A binder for the HPt domain-containing protein of Sphingobacterium faces a chemically mixed surface. The largely helical site sets methionine, leucine and tyrosine side chains among amides and charged groups, so a partner must cover nonpolar surface while compensating any polar group that it strips of water. The binder examined here is an 87-residue minibinder. All structures and binding outcomes come from computation rather than measurement.

Target sequence: MSKFKIINPEVLKSSMMNNMEMVKQLINLYLTQGKVDFETLQSAVEARDLQEVASKSHHIKPTMEYIGATDLRILFQELEQKAKKNEPSDVIEETFSRLKKDFDTAMIELEAYSTSLVDA

Starting binder sequence: SNLRQALQQLINIIKMFKKRKKDLKKELKKAKKAGEDEGDIKKKIKQAKKQIKKAKKWKKFFTADYLKRNAEDGVQYDPFDDEITSD

The predicted pose of the binder on its target:
């Protein structure tokens, strides 16, 4: 039942060389500044600032590798490319909506995983 | 603040990768002295270097955001840069 859909805990642990203290610090990084970075991207989408949409998507995209979030990496790549091509606002917003759904799920999954490490 | 904590945690992660690289360089020296295979150790060193580079890029992104948010307060330098200096 409790299968992680967006993140991959085994990739996340391997990224931190199975150092569980560093795993906890990495998770906190996403749950704090990672959320803020994503909110900045959301604001850029709402403002129709396509240069900022492309730039933020570009910089967030590789950080998804640490948590094994391949689907998120793909969606950030899609958003970046559509912004660079000056695609219409509704196309940008639709792609962002899919990205936000998966990103919010990833944050929930990261918090659940982190809690399981403390409670175990 | 959350940004300061995130920067410090990213610095800690970079320090972990740098320590891993340093330990692998020591293993490489031992393998050379023993006449053992060096190829796998060299590959792991390359991987550690890639992780350091990726994490430093991420830190630069946070640092730029920190400086932008604090520009009105006169902050003009990265207060965390000295904690992750290279070997």
């Amino acid at each position: 039942m409790s299968k992680f859909k967006i993140i991959n805990p085994e990739v996340l642990k391997s990224s931190m060389m199975n150092n569980m203290e560093m795993v906890k610090q990495l998770i906190n990084l996403y749950l704090t500044q990672g959320k803020v970075d994503f909110e900045t991207l959301q604001s850029a989408v709402e403002a129709r600032d396509l240069q900022e949409v492309a730039s933020k998507s570009h910089h967030i995209k590789p950080t998804m590798e640490y948590i094994g979030a391949t689907d998120l990496r793909i969606l950030f790549q899609e958003l970046e490319q559509k912004a660079k091509k000056n695609e219409p606002s509704d196309v940008i917003e639709e792609t962002f909506s899919r990205l936000k759904k998966d990103f919010d799920t990833a944050m929930i999954e990261l918090e659940a995983y982190s809690t399981s490490l403390v409670d175990a | 603040s959350n940004l300061r904590q995130a920067l410090q945690q990213l610095i800690n992660i970079i320090k972990m990768f740098k320590k891993r690289k340093k330990d692998l360089k020591k293993e490489l020296k031992k393998a050379k002295k023993a006449g053992e295979d060096e190829g796998d150790i060299k590959k792991k060193i390359k991987q550690a270097k890639k992780q350091i580079k990726k994490a430093k890029k991420w830190k630069k992104f946070f640092t730029a955001d920190y400086l932008k948010r604090n520009a009105e307060d006169g902050v003009q330098y990265d207060p965390f840069d000295d904690e992750i200096t290279s070997d």

The starting binder meets the site with its first two helices and serves as the initial running best. Each candidate is made from the running best and compared with it, and its substitutions are carried forward only if it ranks higher.

## Candidate 1: D65N

D65N neutralizes an aspartate in binder helix 2 that lies near the like-charged target D37. All told, the variant is predicted to bind more weakly. No reliable pose emerges, and the contacts do not explain why removing an apparent repulsion is unfavorable.

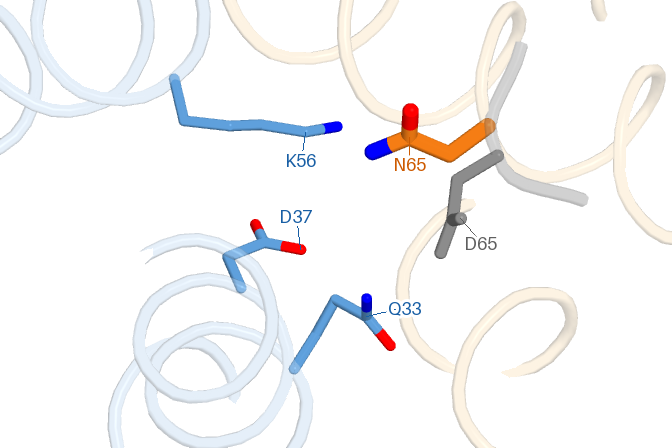
D65N near target Q33, D37 and K56, with the old side chain gray, the new one orange and target residues blue. Only one of the repeated predictions is pictured each time, with dashes for its possible hydrogen bonds; the description keeps to bonds found in a majority of the models.

## Candidate 2: N2V+R69S

N2V+R69S replaces a helix 1 asparagine resting against target T32 and a helix 2 arginine that grazes target Q33 and V36. Adding the pair is expected to make binding much weaker. The binder cannot be placed with confidence, and the loss of either polar side chain could be responsible.

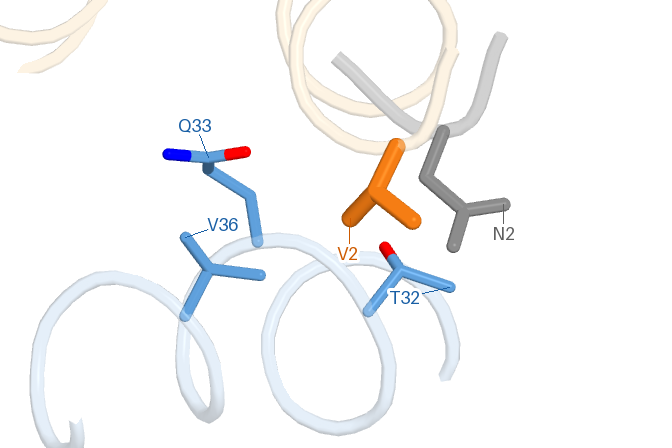
N2V overlaid on the earlier pose, beside target T32, Q33 and V36.

## Candidate 3: F17Q

F17Q puts an amide in place of a helix 1 ring that lies against target M16 and M17. Following this substitution, the modelled complex is far less stable. Its geometry is uncertain, but glutamine is plausibly a poor partner for nonpolar methionines.

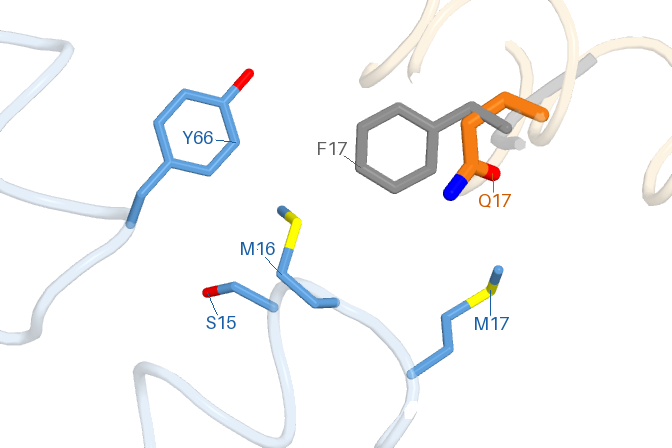
F17Q overlaid on the earlier pose, with target S15, M16, M17 and Y66.

## Candidate 4: M16I

M16I alters the binder's own helix 1 methionine, which nestles among target M16, M17 and M22. Per the model, it probably lowers affinity sharply. No dependable pose results; the shorter, branched isoleucine may be unable to adapt to this cluster as flexible methionine does.

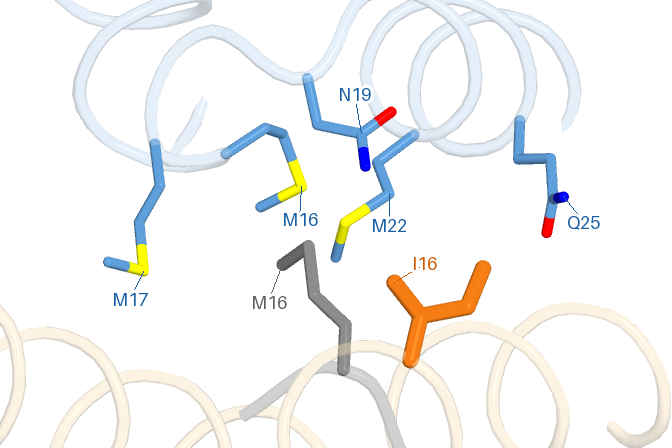
Binder substitution M16I among target M16, M17, N19, M22 and Q25.

## Candidate 5: Q9T

Q9T shortens a helix 1 residue that touches target Q25 and N28 and hydrogen-bonds to the latter. All told, the variant is predicted to bind more strongly, and it becomes the running best.

Binder T9 lies against target Q25 and L29, and binder A6 now also reaches L29. Binder I13 loses target L26, binder F17 loses target M16, and the backbone of binder A55 gives up its hydrogen bond to target Y66. The smaller residue may let the helix settle around the target leucine, outweighing these losses.

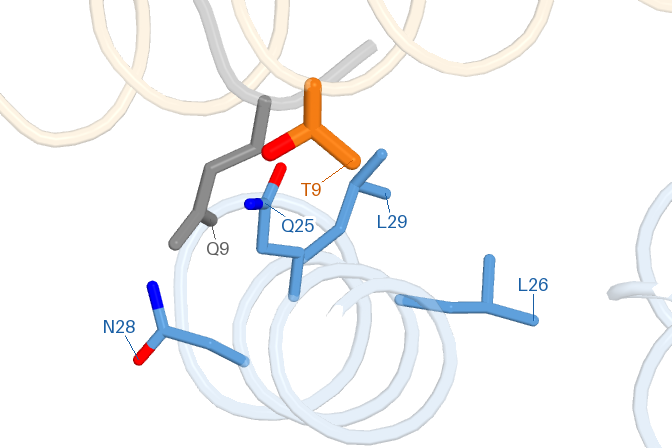
Q9T beside target Q25, L26, N28 and L29.

## Candidate 6: K54R+D65E

K54R+D65E preserves two charges in binder helix 2, where K54 forms a salt bridge with target E65 and touches target Y66, while D65 now has no steady partner. Adding both substitutions is expected to weaken binding greatly. No pose is well defined, but charge alone appears insufficient at one or both positions.

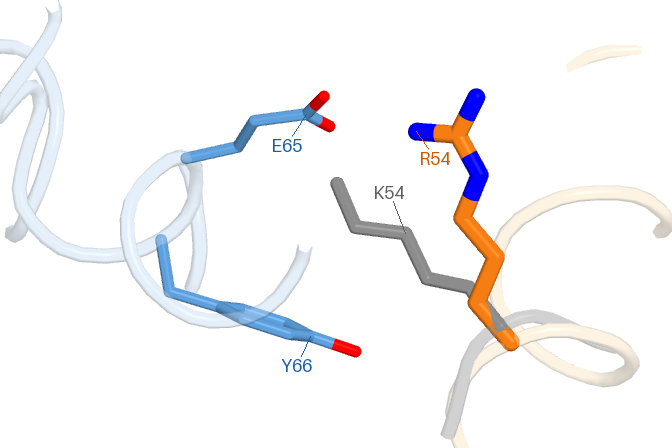
K54R overlaid on the earlier pose, next to target E65 and Y66.

## Candidate 7: K54F

K54F exchanges the same lysine, the partner of target E65 and Y66, for an aromatic ring. Following the exchange, the computed complex is less stable. Binder F54 contacts target P62 and Y66, but the salt bridge is gone and binder A6 leaves target L29. The new nonpolar contact seemingly fails to repay these losses.

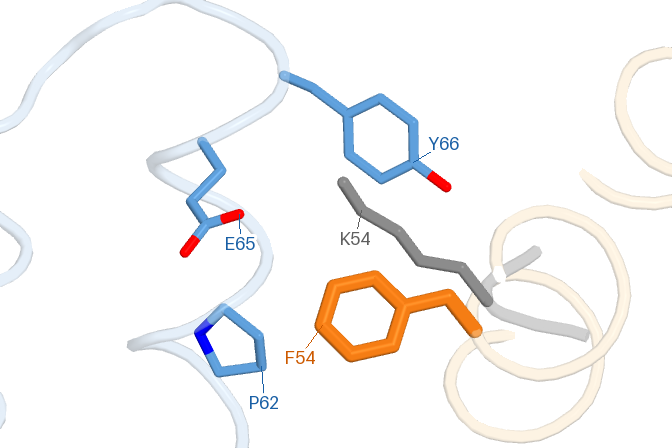
K54F with target P62, E65 and Y66.

## Candidate 8: N2Y

N2Y enlarges the residue near the start of helix 1 that rests on target T32. Per the model, affinity probably falls steeply. Without a trustworthy pose, crowding by the ring against the target helix is only a possible explanation.

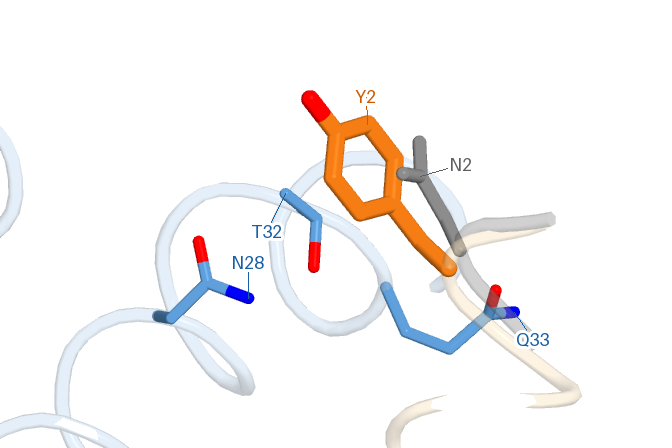
N2Y overlaid on the earlier pose, near target N28, T32 and Q33.

## Candidate 9: W58T

W58T removes the helix 2 indole that sits among target L26, L29, Y30, T63 and Y66. All told, the variant is predicted to bind far more weakly. It adopts no convincing pose, presumably because threonine leaves most of this pocket empty.

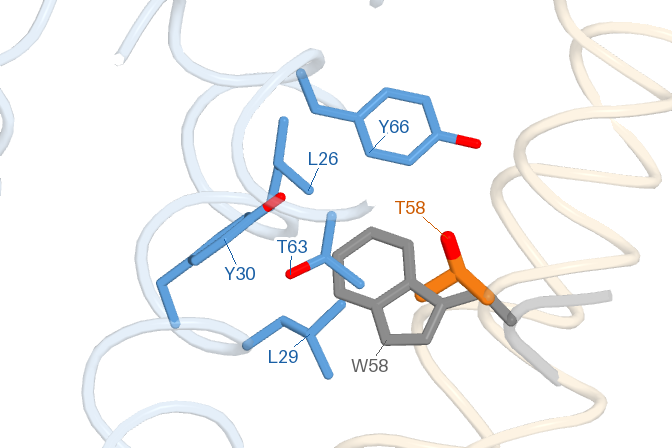
W58T amid target L26, L29, Y30, T63 and Y66.

## Candidate 10: W58F+R69K

W58F+R69K offers a smaller ring to that leucine- and tyrosine-lined pocket and swaps the arginine skimming target Q33 and V36 for lysine. Adding the two should, by prediction, make binding much weaker. The binder's placement is unresolved. Phenylalanine may underfill the pocket, although its effect cannot be separated from that of R69K.

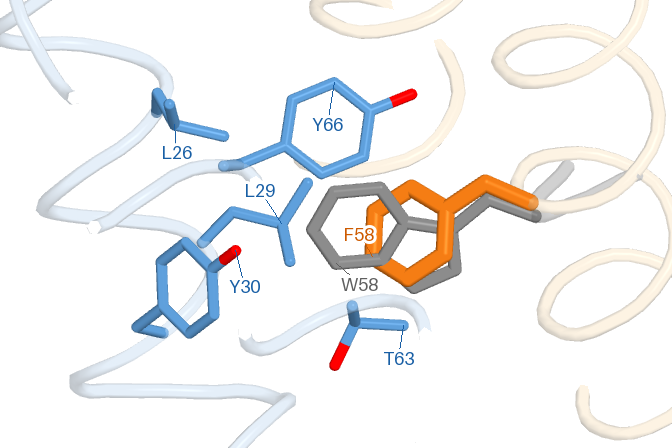
W58F overlaid on the earlier pose, among target L26, L29, Y30, T63 and Y66.

## Candidate 11: W58L

W58L substitutes an aliphatic side chain for the tryptophan in the same target pocket. Following this change, the modelled complex is much less stable. No reliable arrangement is found, which suggests that hydrophobicity cannot replace the indole's broad, flat surface.

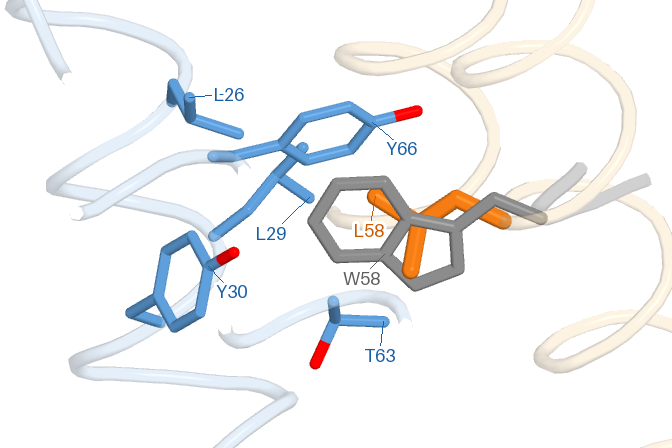
W58L with target L26, L29, Y30, T63 and Y66.

## Candidate 12: L10M+K54L

L10M+K54L changes the helix 1 leucine against target L29 and the lysine against target E65 and Y66. Per the model, the pair probably lowers affinity. Binder M10 only brushes target L29, which binder A6 no longer reaches, and binder L54 meets target P62 and Y66 without a salt bridge. The resemblance to K54F points to the missing charge, but looser packing at position 10 may also contribute.

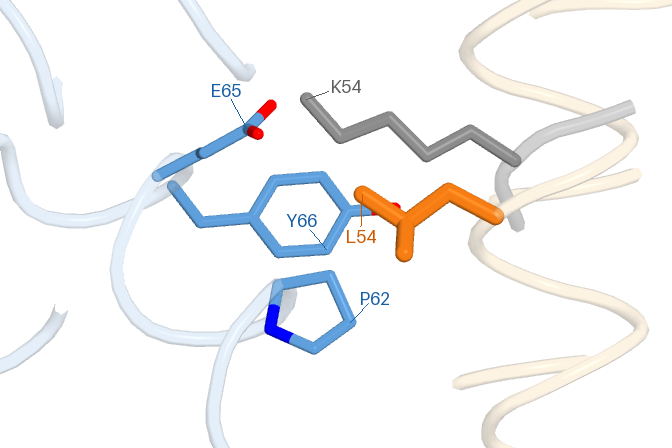
K54L beside target P62, E65 and Y66.

## Candidate 13: A6W

A6W places an indole where a helix 1 methyl group meets target L29 and Q33. All told, the variant is computed to bind far more weakly. No credible pose remains, probably because the closely apposed helices leave too little room.

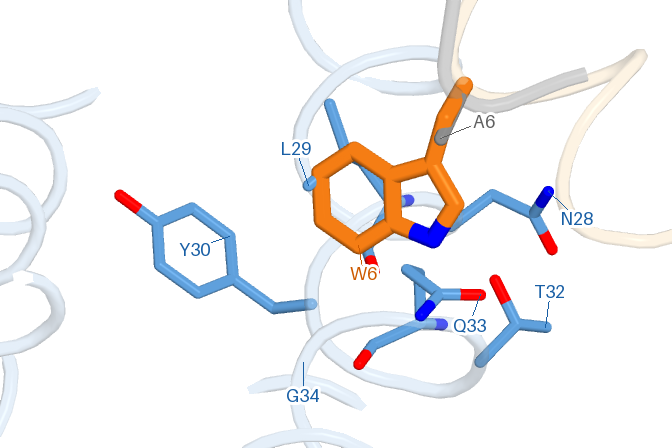
A6W overlaid on the earlier pose, near target N28, L29, T32 and Q33.

## Candidate 14: F61H+F62Y

F61H+F62Y introduces polar groups at two helix 2 rings, the first touching target H59 and the second target L29 and Q33. Adding them is expected to make binding much tighter, and both join Q9T in the running best.

Binder H61 stays against target H59 and hydrogen-bonds to it and to target K56. Binder Y62 keeps the old ring's contacts and also reaches target D37, forming a hydrogen bond. Polar aromatics likely suit this charged region by combining packing with hydrogen bonding, though neither substitution can be credited alone.

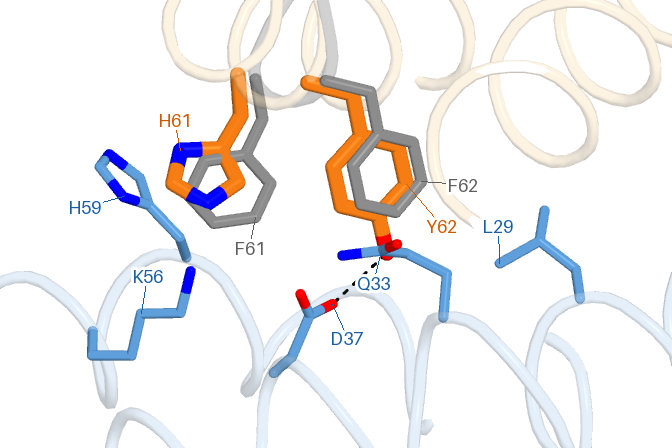
F61H+F62Y with target L29, Q33, D37, K56 and H59.

## Candidate 15: L3E+F17Q

L3E+F17Q affects two sites in binder helix 1: L3 lies against target Q33 and makes a backbone hydrogen bond to it, and F17 covers target M17. Following these substitutions, the predicted complex is far less stable.

Binder E3 scarcely reaches target Q33, and binder Q17 merely grazes target S15. Binder A6 and T9 lose target L29, and binder I13 loses target M22, suggesting that the helix loosens along its length. F17Q is already costly alone in candidate 3, so the share due to L3E is unknown.

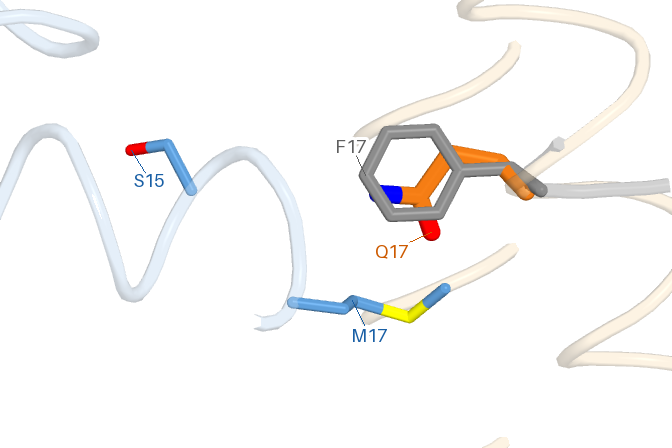
F17Q near target S15 and M17.

## Candidate 16: D81V

D81V removes a charge from binder helix 3, at a position with no persistent target contact. Per the model, it probably boosts affinity, and it enters the running best. The valine has no persistent contact either, and binder H61 loses its hydrogen bond to target K56. The contacts do not account for the gain.

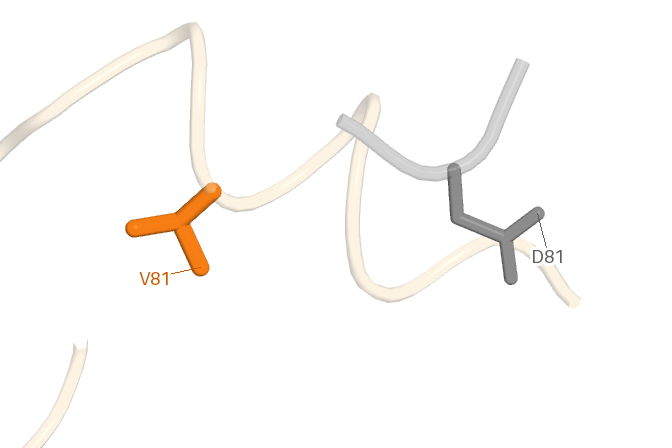
D81V, with no target residue close enough to be drawn.

## Candidate 17: N2V+Q51I

N2V+Q51I replaces the helix 1 asparagine now touching target T32 and Q33 and a helix 2 glutamine at the fringe of target Y66. All told, the variant is predicted to bind about as strongly, so the running best stands.

Binder V2 keeps the asparagine's contacts, and binder I51 meets target M16 and M17. Binder F17 regains target M16, binder K44 reaches target M17, and binder Q47 hydrogen-bonds to the backbone of target S14. However, binder N12 leaves target M22, and binder M16 leaves target M16 and M17. Gains and losses around the methionines may cancel.

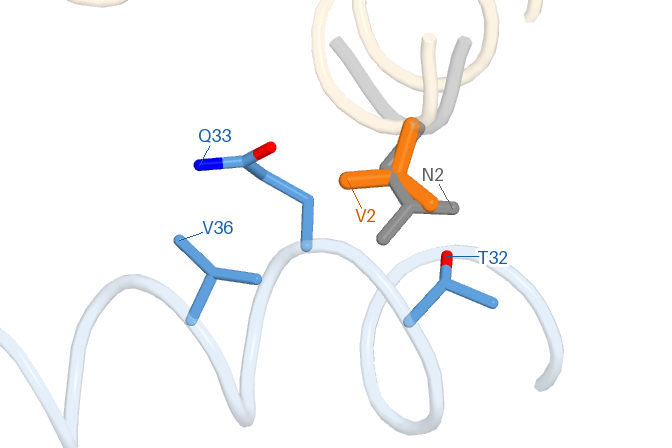
N2V beside target T32, Q33 and V36.

## What the target asks of a binder

The best design overall carries Q9T+F61H+F62Y+D81V. Its interface is modelled with confidence, and it is predicted to bind far better than the starting binder.

Final binder sequence: SNLRQALQTLINIIKMFKKRKKDLKKELKKAKKAGEDEGDIKKKIKQAKKQIKKAKKWKKHYTADYLKRNAEDGVQYDPFVDEITSD

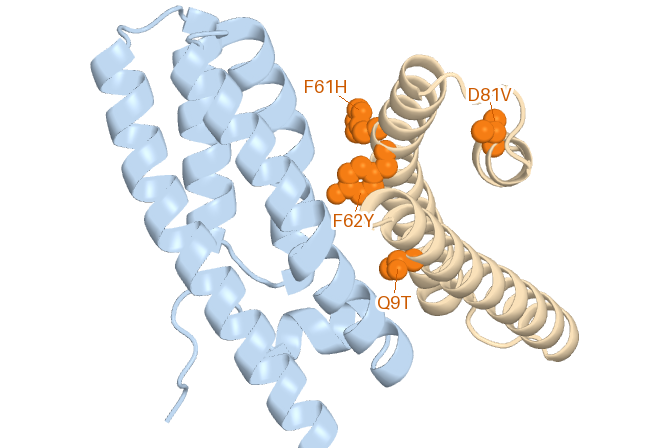
The final complex, with the target pale blue, the binder pale orange and the side chains that differ from the start as orange spheres.

On binder helix 2, the predictions favor tryptophan at position 58, filling the pocket formed by target L26, L29, Y30, T63 and Y66. They also favor lysine at 54, paired with target E65, and histidine and tyrosine together at 61 and 62, hydrogen-bonded to target H59 and D37. Aspartate is preferred to asparagine at 65, where the final model shows a salt bridge to target K56.

On binder helix 1, they favor compact residues, alanine at 6 and threonine at 9, which join L10 around target L29. Methionine at 16 and phenylalanine at 17 suit the target's methionine cluster. Away from the interface, valine at 81 is favored for reasons that remain unclear. The same predictions argue against bulky rings at binder positions 2 and 6, isoleucine at 16, a polar amide at 17, a nonpolar replacement for the lysine at 54, and smaller side chains at 58.